Mutating a nanobody against a bacterial sensory rhodopsin transducer

Target, the sensory rhodopsin transducer: MRPRSAGVGATTWVVADGYIPPRSSGPEPEMTSHDSICMLNAGDTGARVLVRVYFTDREPAGPFVLSIPARRAFHQRINDLHDPERIPVGTDYCLVVTSDVPIVVQHTRLDSRQEANALMSTIAFPVSPQELPGFPPGLSRG

Starting nanobody, numbered sequentially along the chain: DVQLQASGGGSVQAGGSLRLSCVASQNIDDFDYMGWYRQVPGSQRERVALILGDFSDIAGSVEGRFTISRDNAKNSIYLQMNNLKPEDSAVYYCRAKGIGAYWGQGTQVTVSS

Folding the sequences together gives this model.
Amino acid sequence: MRPRSAGVGATTWVVADGYIPPRSSGPEPEMTSHDSICMLNAGDTGARVLVRVYFTDREPAGPFVLSIPARRAFHQRINDLHDPERIPVGTDYCLVVTSDVPIVVQHTRLDSRQEANALMSTIAFPVSPQELPGFPPGLSRG
Amino acid sequence: DVQLQASGGGSVQAGGSLRLSCVASQNIDDFDYMGWYRQVPGSQRERVALILGDFSDIAGSVEGRFTISRDNAKNSIYLQMNNLKPEDSAVYYCRAKGIGAYWGQGTQVTVSS
Repeated sequence: MRPRSAGVGATTWVVADGYIPPRSSGPEPEMTSHDSICMLNAGDTGARVLVRVYFTDREPAGPFVLSIPARRAFHQRINDLHDPERIPVGTDYCLVVTSDVPIVVQHTRLDSRQEANALMSTIAFPVSPQELPGFPPGLSRG
Repeated sequence: DVQLQASGGGSVQAGGSLRLSCVASQNIDDFDYMGWYRQVPGSQRERVALILGDFSDIAGSVEGRFTISRDNAKNSIYLQMNNLKPEDSAVYYCRAKGIGAYWGQGTQVTVSS
């Protein structure tokens, strides 16, 4: 049974697929190849969100800090993350998204390396804090 | 105009502890987040800890050794650094992020083996 919470969604989400295609075709910026997370904060409190990027061959990048106002959508291209560092293109990664209030997270990719574009999207996988206490490492909620 | 005053650096032997302080010129609840960064010569600044509301995060390289905390009444955040290692030697900077990003002047931490 899922715990009842004071909002829609969950506070930890994972995406087991991440990749920014290194080339694009078509008009910029809308046809620029990109990886993105799309988030909904349907609650009445602003969301403070941390994104961590896990690689196959190095330590994770981030956390990257995002804020989503109460009752707002927020779309973030992974290409555009830059604080504390940029995410390399052409590299496989996975995402962990944590929030101090419940949100809903979806992952979307546009691959425009060819004129016949490829698109994919999926809802992220929600993770219960009770199932994985201390995940992700380094995060504390007071 | 936002001012951040960092202090508490110094020299210690490996295994020792230091506590850094950063005092803001305004109520720290007004920022989106605050944090501690460090820089060795020739490298970019690296974030070691951040705090926002009751939410905090510690970088993997210092997890289990460093903790971040705040005292709203004193407009301050702190970095408690335990079990220090020579690779922790750096200039440590306090940062606050709101409308803009604001930095303290830095405080040197030197850990000798």

All structures here are models, and every verdict on binding is a prediction drawn from them, not a measurement.

Mutant 1. The nanobody takes S56->Y and D57->P in CDR2. S56 makes a backbone hydrogen bond with target S140, while D57 forms a salt bridge with target R52 and rests against target P63. Predicted affinity falls sharply, and no reliable pose emerges. Proline may distort the backbone beside that hydrogen bond, though tyrosine could share the blame.

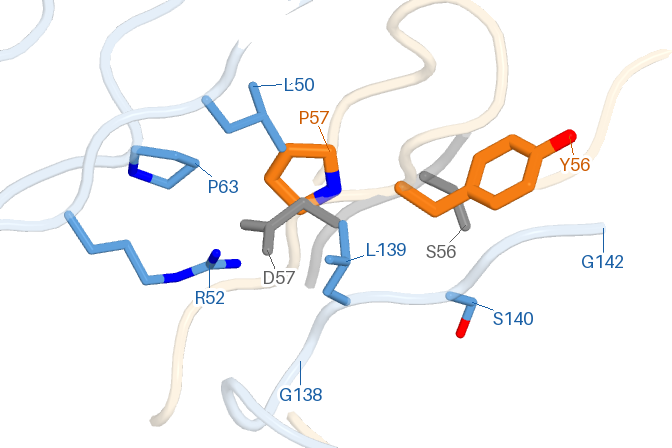
D57->P and S56->Y overlaid on the starting pose near target R52, P63 and S140, with old side chains gray, new ones orange and target residues blue. Only one of the repeated predictions is pictured each time, with dashes for its possible hydrogen bonds; the text counts only contacts that most of the models share.

Mutant 2. Y33->V in CDR1 comes with L52->G in CDR2. Both original side chains lie against target V65, and L52 also meets target R48. This ranks far worse than the starting design, with no dependable docking. Shrinking both probably leaves the hydrophobic V65 poorly covered.

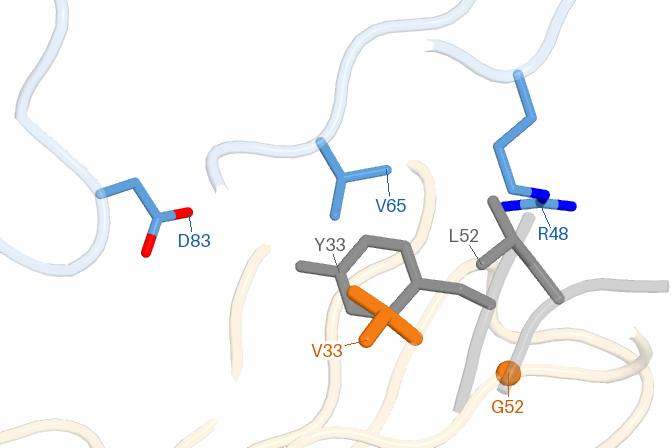
Y33->V and L52->G with target R48, V65 and D83.

Mutant 3. F55->S replaces a CDR2 ring touching target L50, L139 and R141, and D57->L replaces the partner of target R52. Predicted affinity rises greatly, making this the current lead. The nanobody shifts: S55 only grazes target L139, L57 sits on target P63, and the backbone bonds to target G138, S140 and G142 disappear. Instead, nanobody D32 hydrogen-bonds to target S67, and framework Y37 to target D83. Leucine plausibly suits the nonpolar proline ring, but neither mutation is isolated.

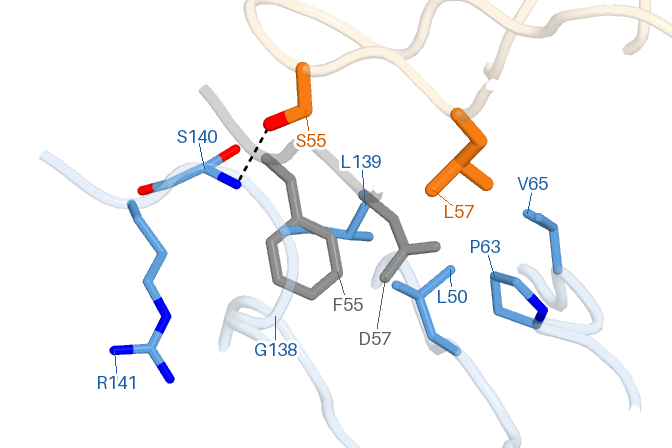
F55->S and D57->L near target L50, P63 and L139.

Mutant 4. F31->W changes a CDR1 residue with no persistent target contact, and L57->K changes the one on target P63. The pair is far inferior to the current lead by the score, and its placement is uncertain. Lysine may be unwelcome near the positive target R52, or tryptophan may disturb CDR1.

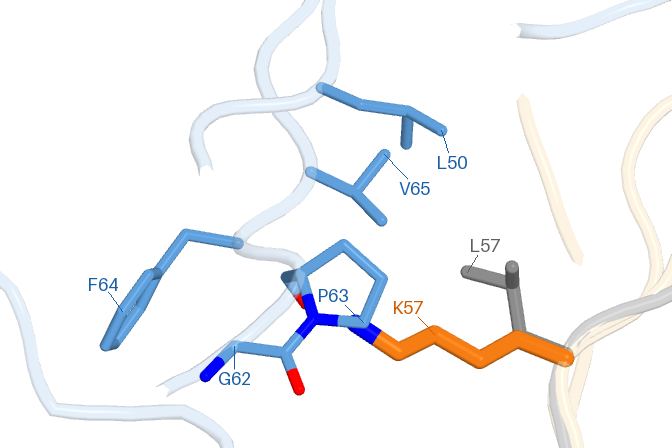
L57->K overlaid on the lead's pose by target L50, P63 and V65.

Mutant 5. In CDR1, D32->S alters the hydrogen-bond partner of target S67, and Y33->R the ring on target V65. Predicted affinity is lower. R33 still reaches V65 and nanobody S56 regains its backbone bond to target S140, but S32 merely brushes target R48 and S67. The lost S67 bond is a likely cost, as is added positive charge on a face bearing arginines.

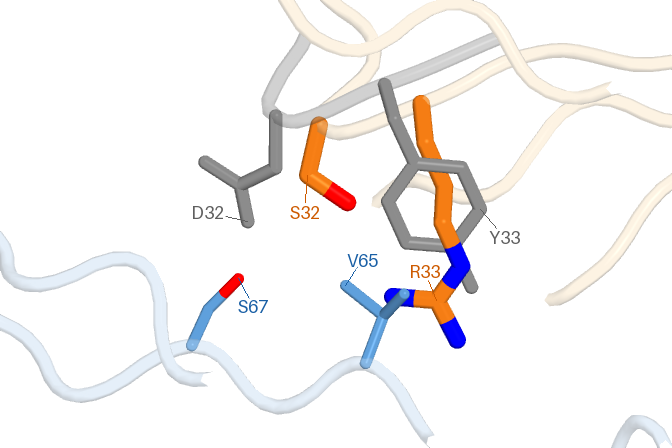
Y33->R and D32->S with target V65 and S67.

Mutant 6. L52->Q and G53->Q alter CDR2 neighbors, the leucine lying on target V65 and the glycine just skimming target R48. The mutant ranks far worse and finds no convincing pose. A polar amide is probably a poor substitute for leucine against valine, and position 53 may have little room.

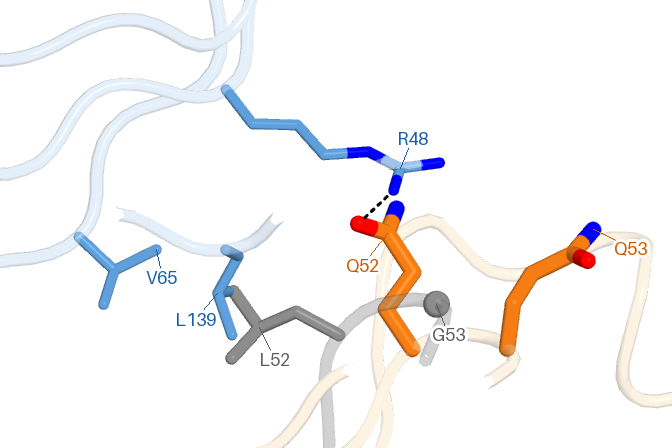
L52->Q and G53->Q near target R48, V65 and L139.

Mutant 7. G53->Y and S55->Y put rings where the nanobody only lightly touches target R48 and L139, respectively. Predicted affinity falls steeply. With no trustworthy pose, the contacts cannot say which tyrosine is responsible.

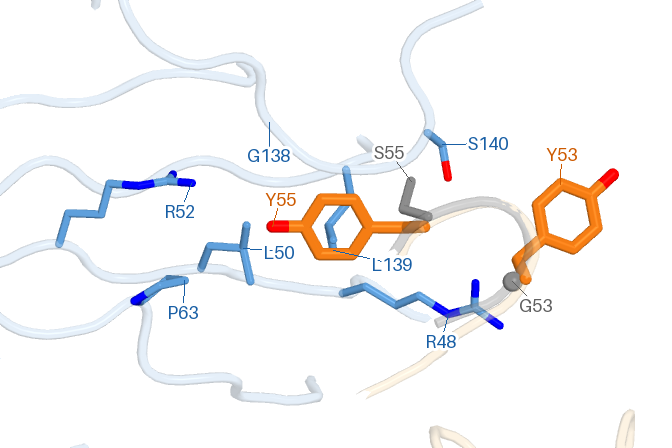
S55->Y and G53->Y overlaid on the lead's pose near target R48, L50 and L139.

Mutant 8. D30->S changes a CDR1 residue without a stable target contact, while G53->T adds a branched side chain by target R48. By the score, the result is inferior. S30 and T53 engage no more than their predecessors. The backbone of nanobody D32 gains a hydrogen bond to target R48, but nanobody L52 leaves target V65, suggesting that threonine nudges the loop.

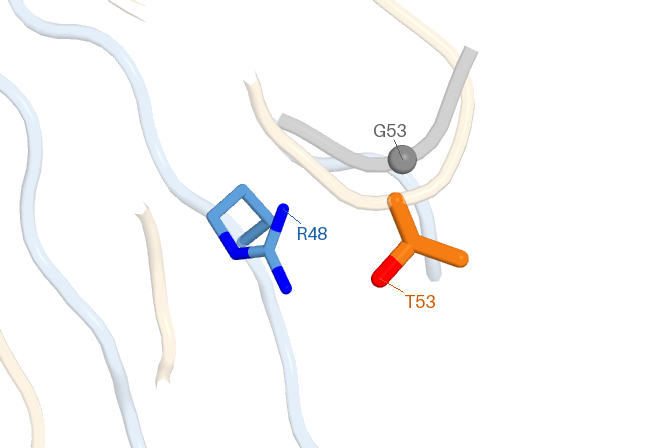
G53->T beside target R48.

Mutant 9. Y33->K and L50->F both concern target V65, which Y33 presses against and the nanobody's L50, in CDR2, scarcely reaches. Predicted affinity is much lower, and the model cannot settle on a pose. Losing the ring at 33 fits the earlier setbacks there, although phenylalanine may contribute.

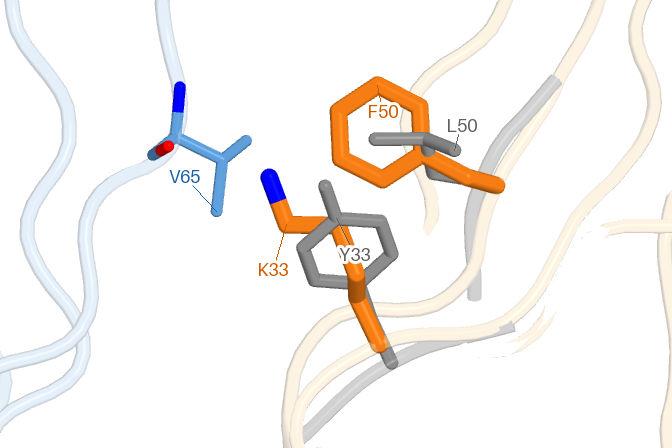
Y33->K and L50->F overlaid on the lead's pose at target V65.

Mutant 10. L50->F, at the edge of target V65, is now paired with L57->F, on target P63. This ranks worse. In a shifted pose, F50 covers target P63 and V65, and F57 moves to target L50. The two rings make hydrophobic contacts, but perhaps only by displacing the nanobody from a better fit.

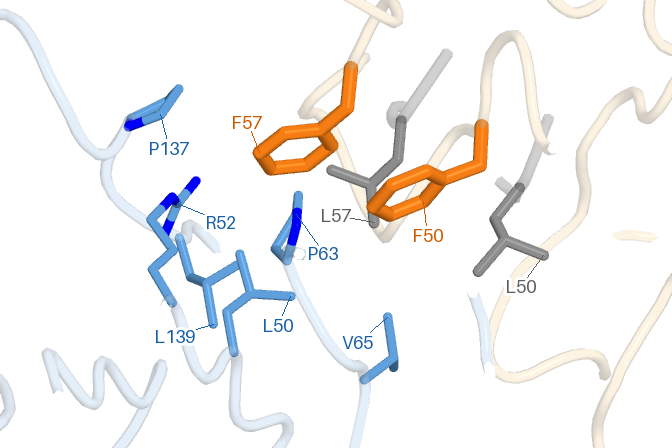
L57->F and L50->F among target L50, P63 and V65.

Mutant 11. D32->P replaces the hydrogen-bond partner of target S67, and L57->F again replaces the leucine on target P63. Predicted affinity falls a long way, with no credible docking. Proline cannot supply that side-chain bond and may bend CDR1, and the effect of F57 cannot be separated out.

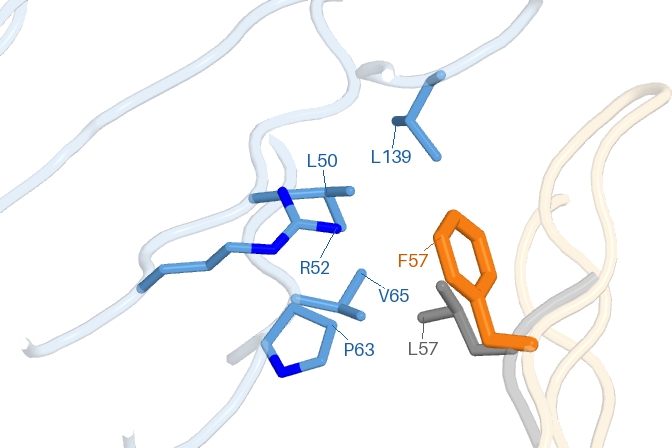
L57->F overlaid on the lead's pose near target L50, R52 and P63.

Mutant 12. L52->S shortens the side chain on target V65, and G53->R lengthens the residue skirting target R48. The mutant is far inferior by the score and has no well-defined pose. It probably combines lost hydrophobic cover with repulsion between arginines.

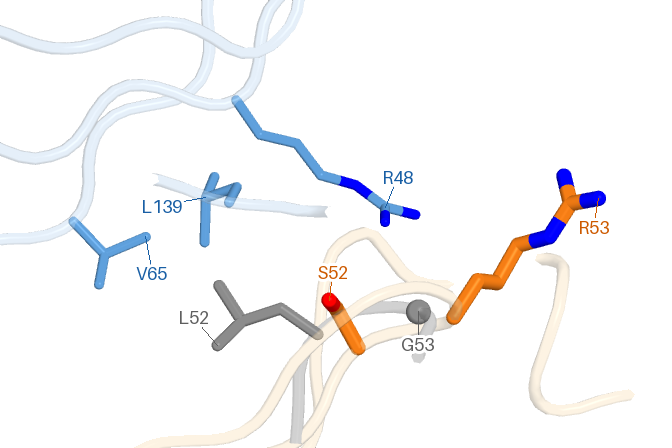
L52->S and G53->R overlaid on the lead's pose near target R48 and V65.

Mutant 13. G53->Y and S55->W enlarge the two residues that glance off target R48 and L139. Predicted affinity is lower. The pose moves, with Y53 against target R48, W55 against target F135, L139 and R141, and backbone bonds to target S140 and G142 restored. These added contacts do not explain the decline; giving up glycine may strain the loop.

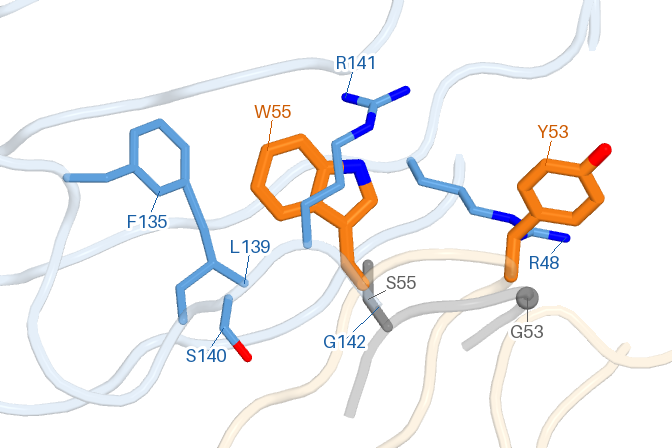
S55->W and G53->Y with target R48, F135, L139 and R141.

Mutant 14. G53->R and S55->R place positive charges at those same light contacts with target R48 and L139. The mutant ranks worse. In an altered pose, R53 forms a salt bridge with target D100 and bonds to the backbone of target G46, while R55 lies on target L50. However, they approach target R48 and R141, respectively, nanobody D54 nears target D100, and nanobody L52 leaves target V65. The like-charge pairs probably outweigh the gains.

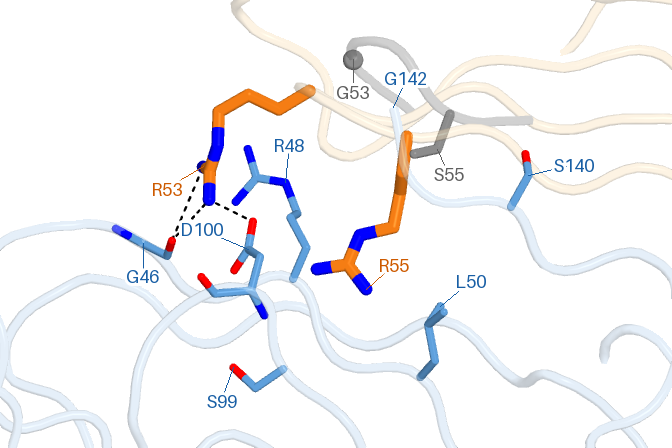
S55->R and G53->R near target G46, R48, L50 and D100.

Mutant 15. D30->S, with no lasting target contact to lose, accompanies S55->Y at the fringe of target L139. Predicted affinity rises, and this becomes the current lead. Y55 settles against target L50 and P136, and nanobody D32 fits closer to target S67. S30 remains unengaged, so the ring on a nonpolar patch is the likelier cause. Both mutations fared badly alongside substitutions of G53, which casts suspicion on that position.

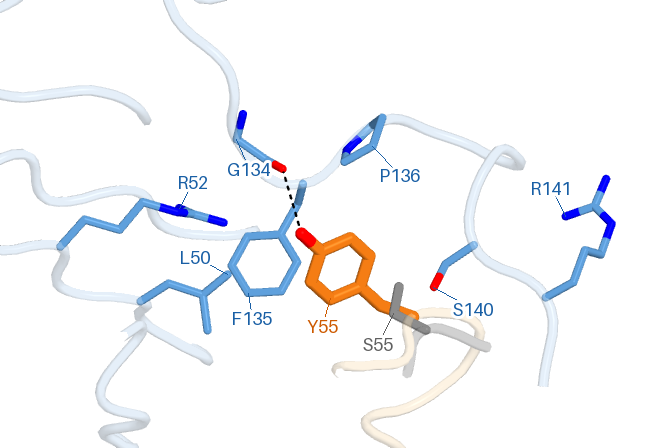
S55->Y near target L50, R52 and P136.

Mutant 16. G53->D puts an acid where glycine skims target R48, and L57->H replaces a leucine now touching target L50 and P63. Predicted affinity is essentially unchanged, so the current lead stays. D53 forms a salt bridge with target R48, and H57 keeps only P63. Nanobody Y33 bonds to target D83, nanobody L50 takes over target V65 from L52, and D32 loosens against target S67. Gains and losses seem to cancel.

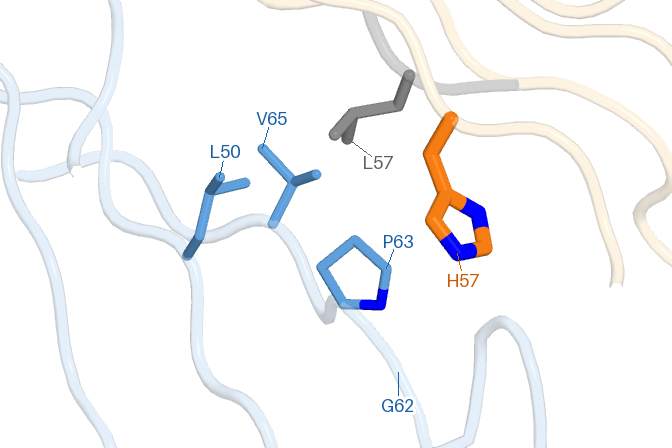
L57->H with target L50, P63 and V65.

Mutant 17. L57->H, at the contact with target L50 and P63, is combined with A101->D in CDR3, where alanine has no regular target contact. This ranks better, and both mutations are kept. H57 rests on target P63, nanobody L50 closes on target V65, and D32 again loosens against target S67. D101 makes no steady contact, so the gain is not clearly explained. Its charge might complement the target's arginines at a distance, but neither mutation is tested alone.

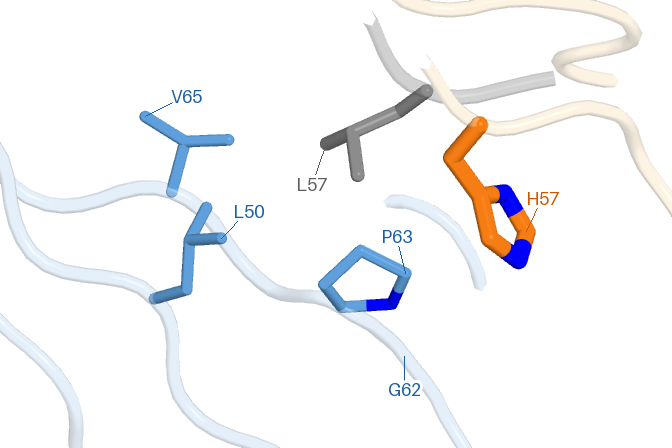
L57->H beside target G62, P63 and V65.

Mutant 17 is the best design overall, ranking far better than the start with a confidently predicted interface. It carries D30->S, F55->Y, D57->H and A101->D.

Final sequence: DVQLQASGGGSVQAGGSLRLSCVASQNIDSFDYMGWYRQVPGSQRERVALILGDYSHIAGSVEGRFTISRDNAKNSIYLQMNNLKPEDSAVYYCRAKGIGDYWGQGTQVTVSS

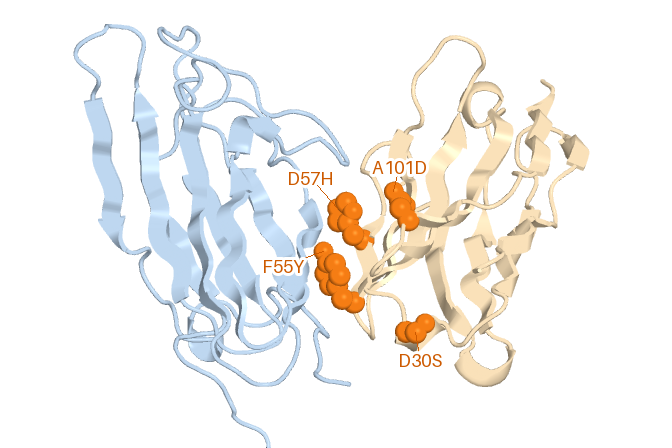
The final complex, target pale blue and nanobody pale orange, with side chains that differ from the start as orange spheres.

The predictions favor a nanobody that covers the target's nonpolar patch and adds polar anchors around it. In the final model, nanobody Y33 and L50 cover target V65, and nanobody L52 lies against target R48 and L139. A ring at 33 and leucines at 50 and 52 look worth keeping. Position 55 suits tyrosine, which here touches target L50, P63 and L139 and hydrogen-bonds to target R52. Position 57 does best with leucine or histidine on target P63.

For anchors, the models favor nanobody D32 bonding to target S67, and Y37 and R95 holding target D83 by a hydrogen bond and a salt bridge. Framework R47 bonds to the backbone of target P63 and touches target P84. Y37, R47 and R95 are never mutated, so their importance is inferred from contacts alone. Position 53 is safest as glycine, with aspartate apparently tolerated.

Although every mutation was tested in a pair, the predictions argue against new lysines or arginines on this face, prolines at 32 or 57, small or polar residues at 52, bulk at 53, and phenylalanine at 50 or 57.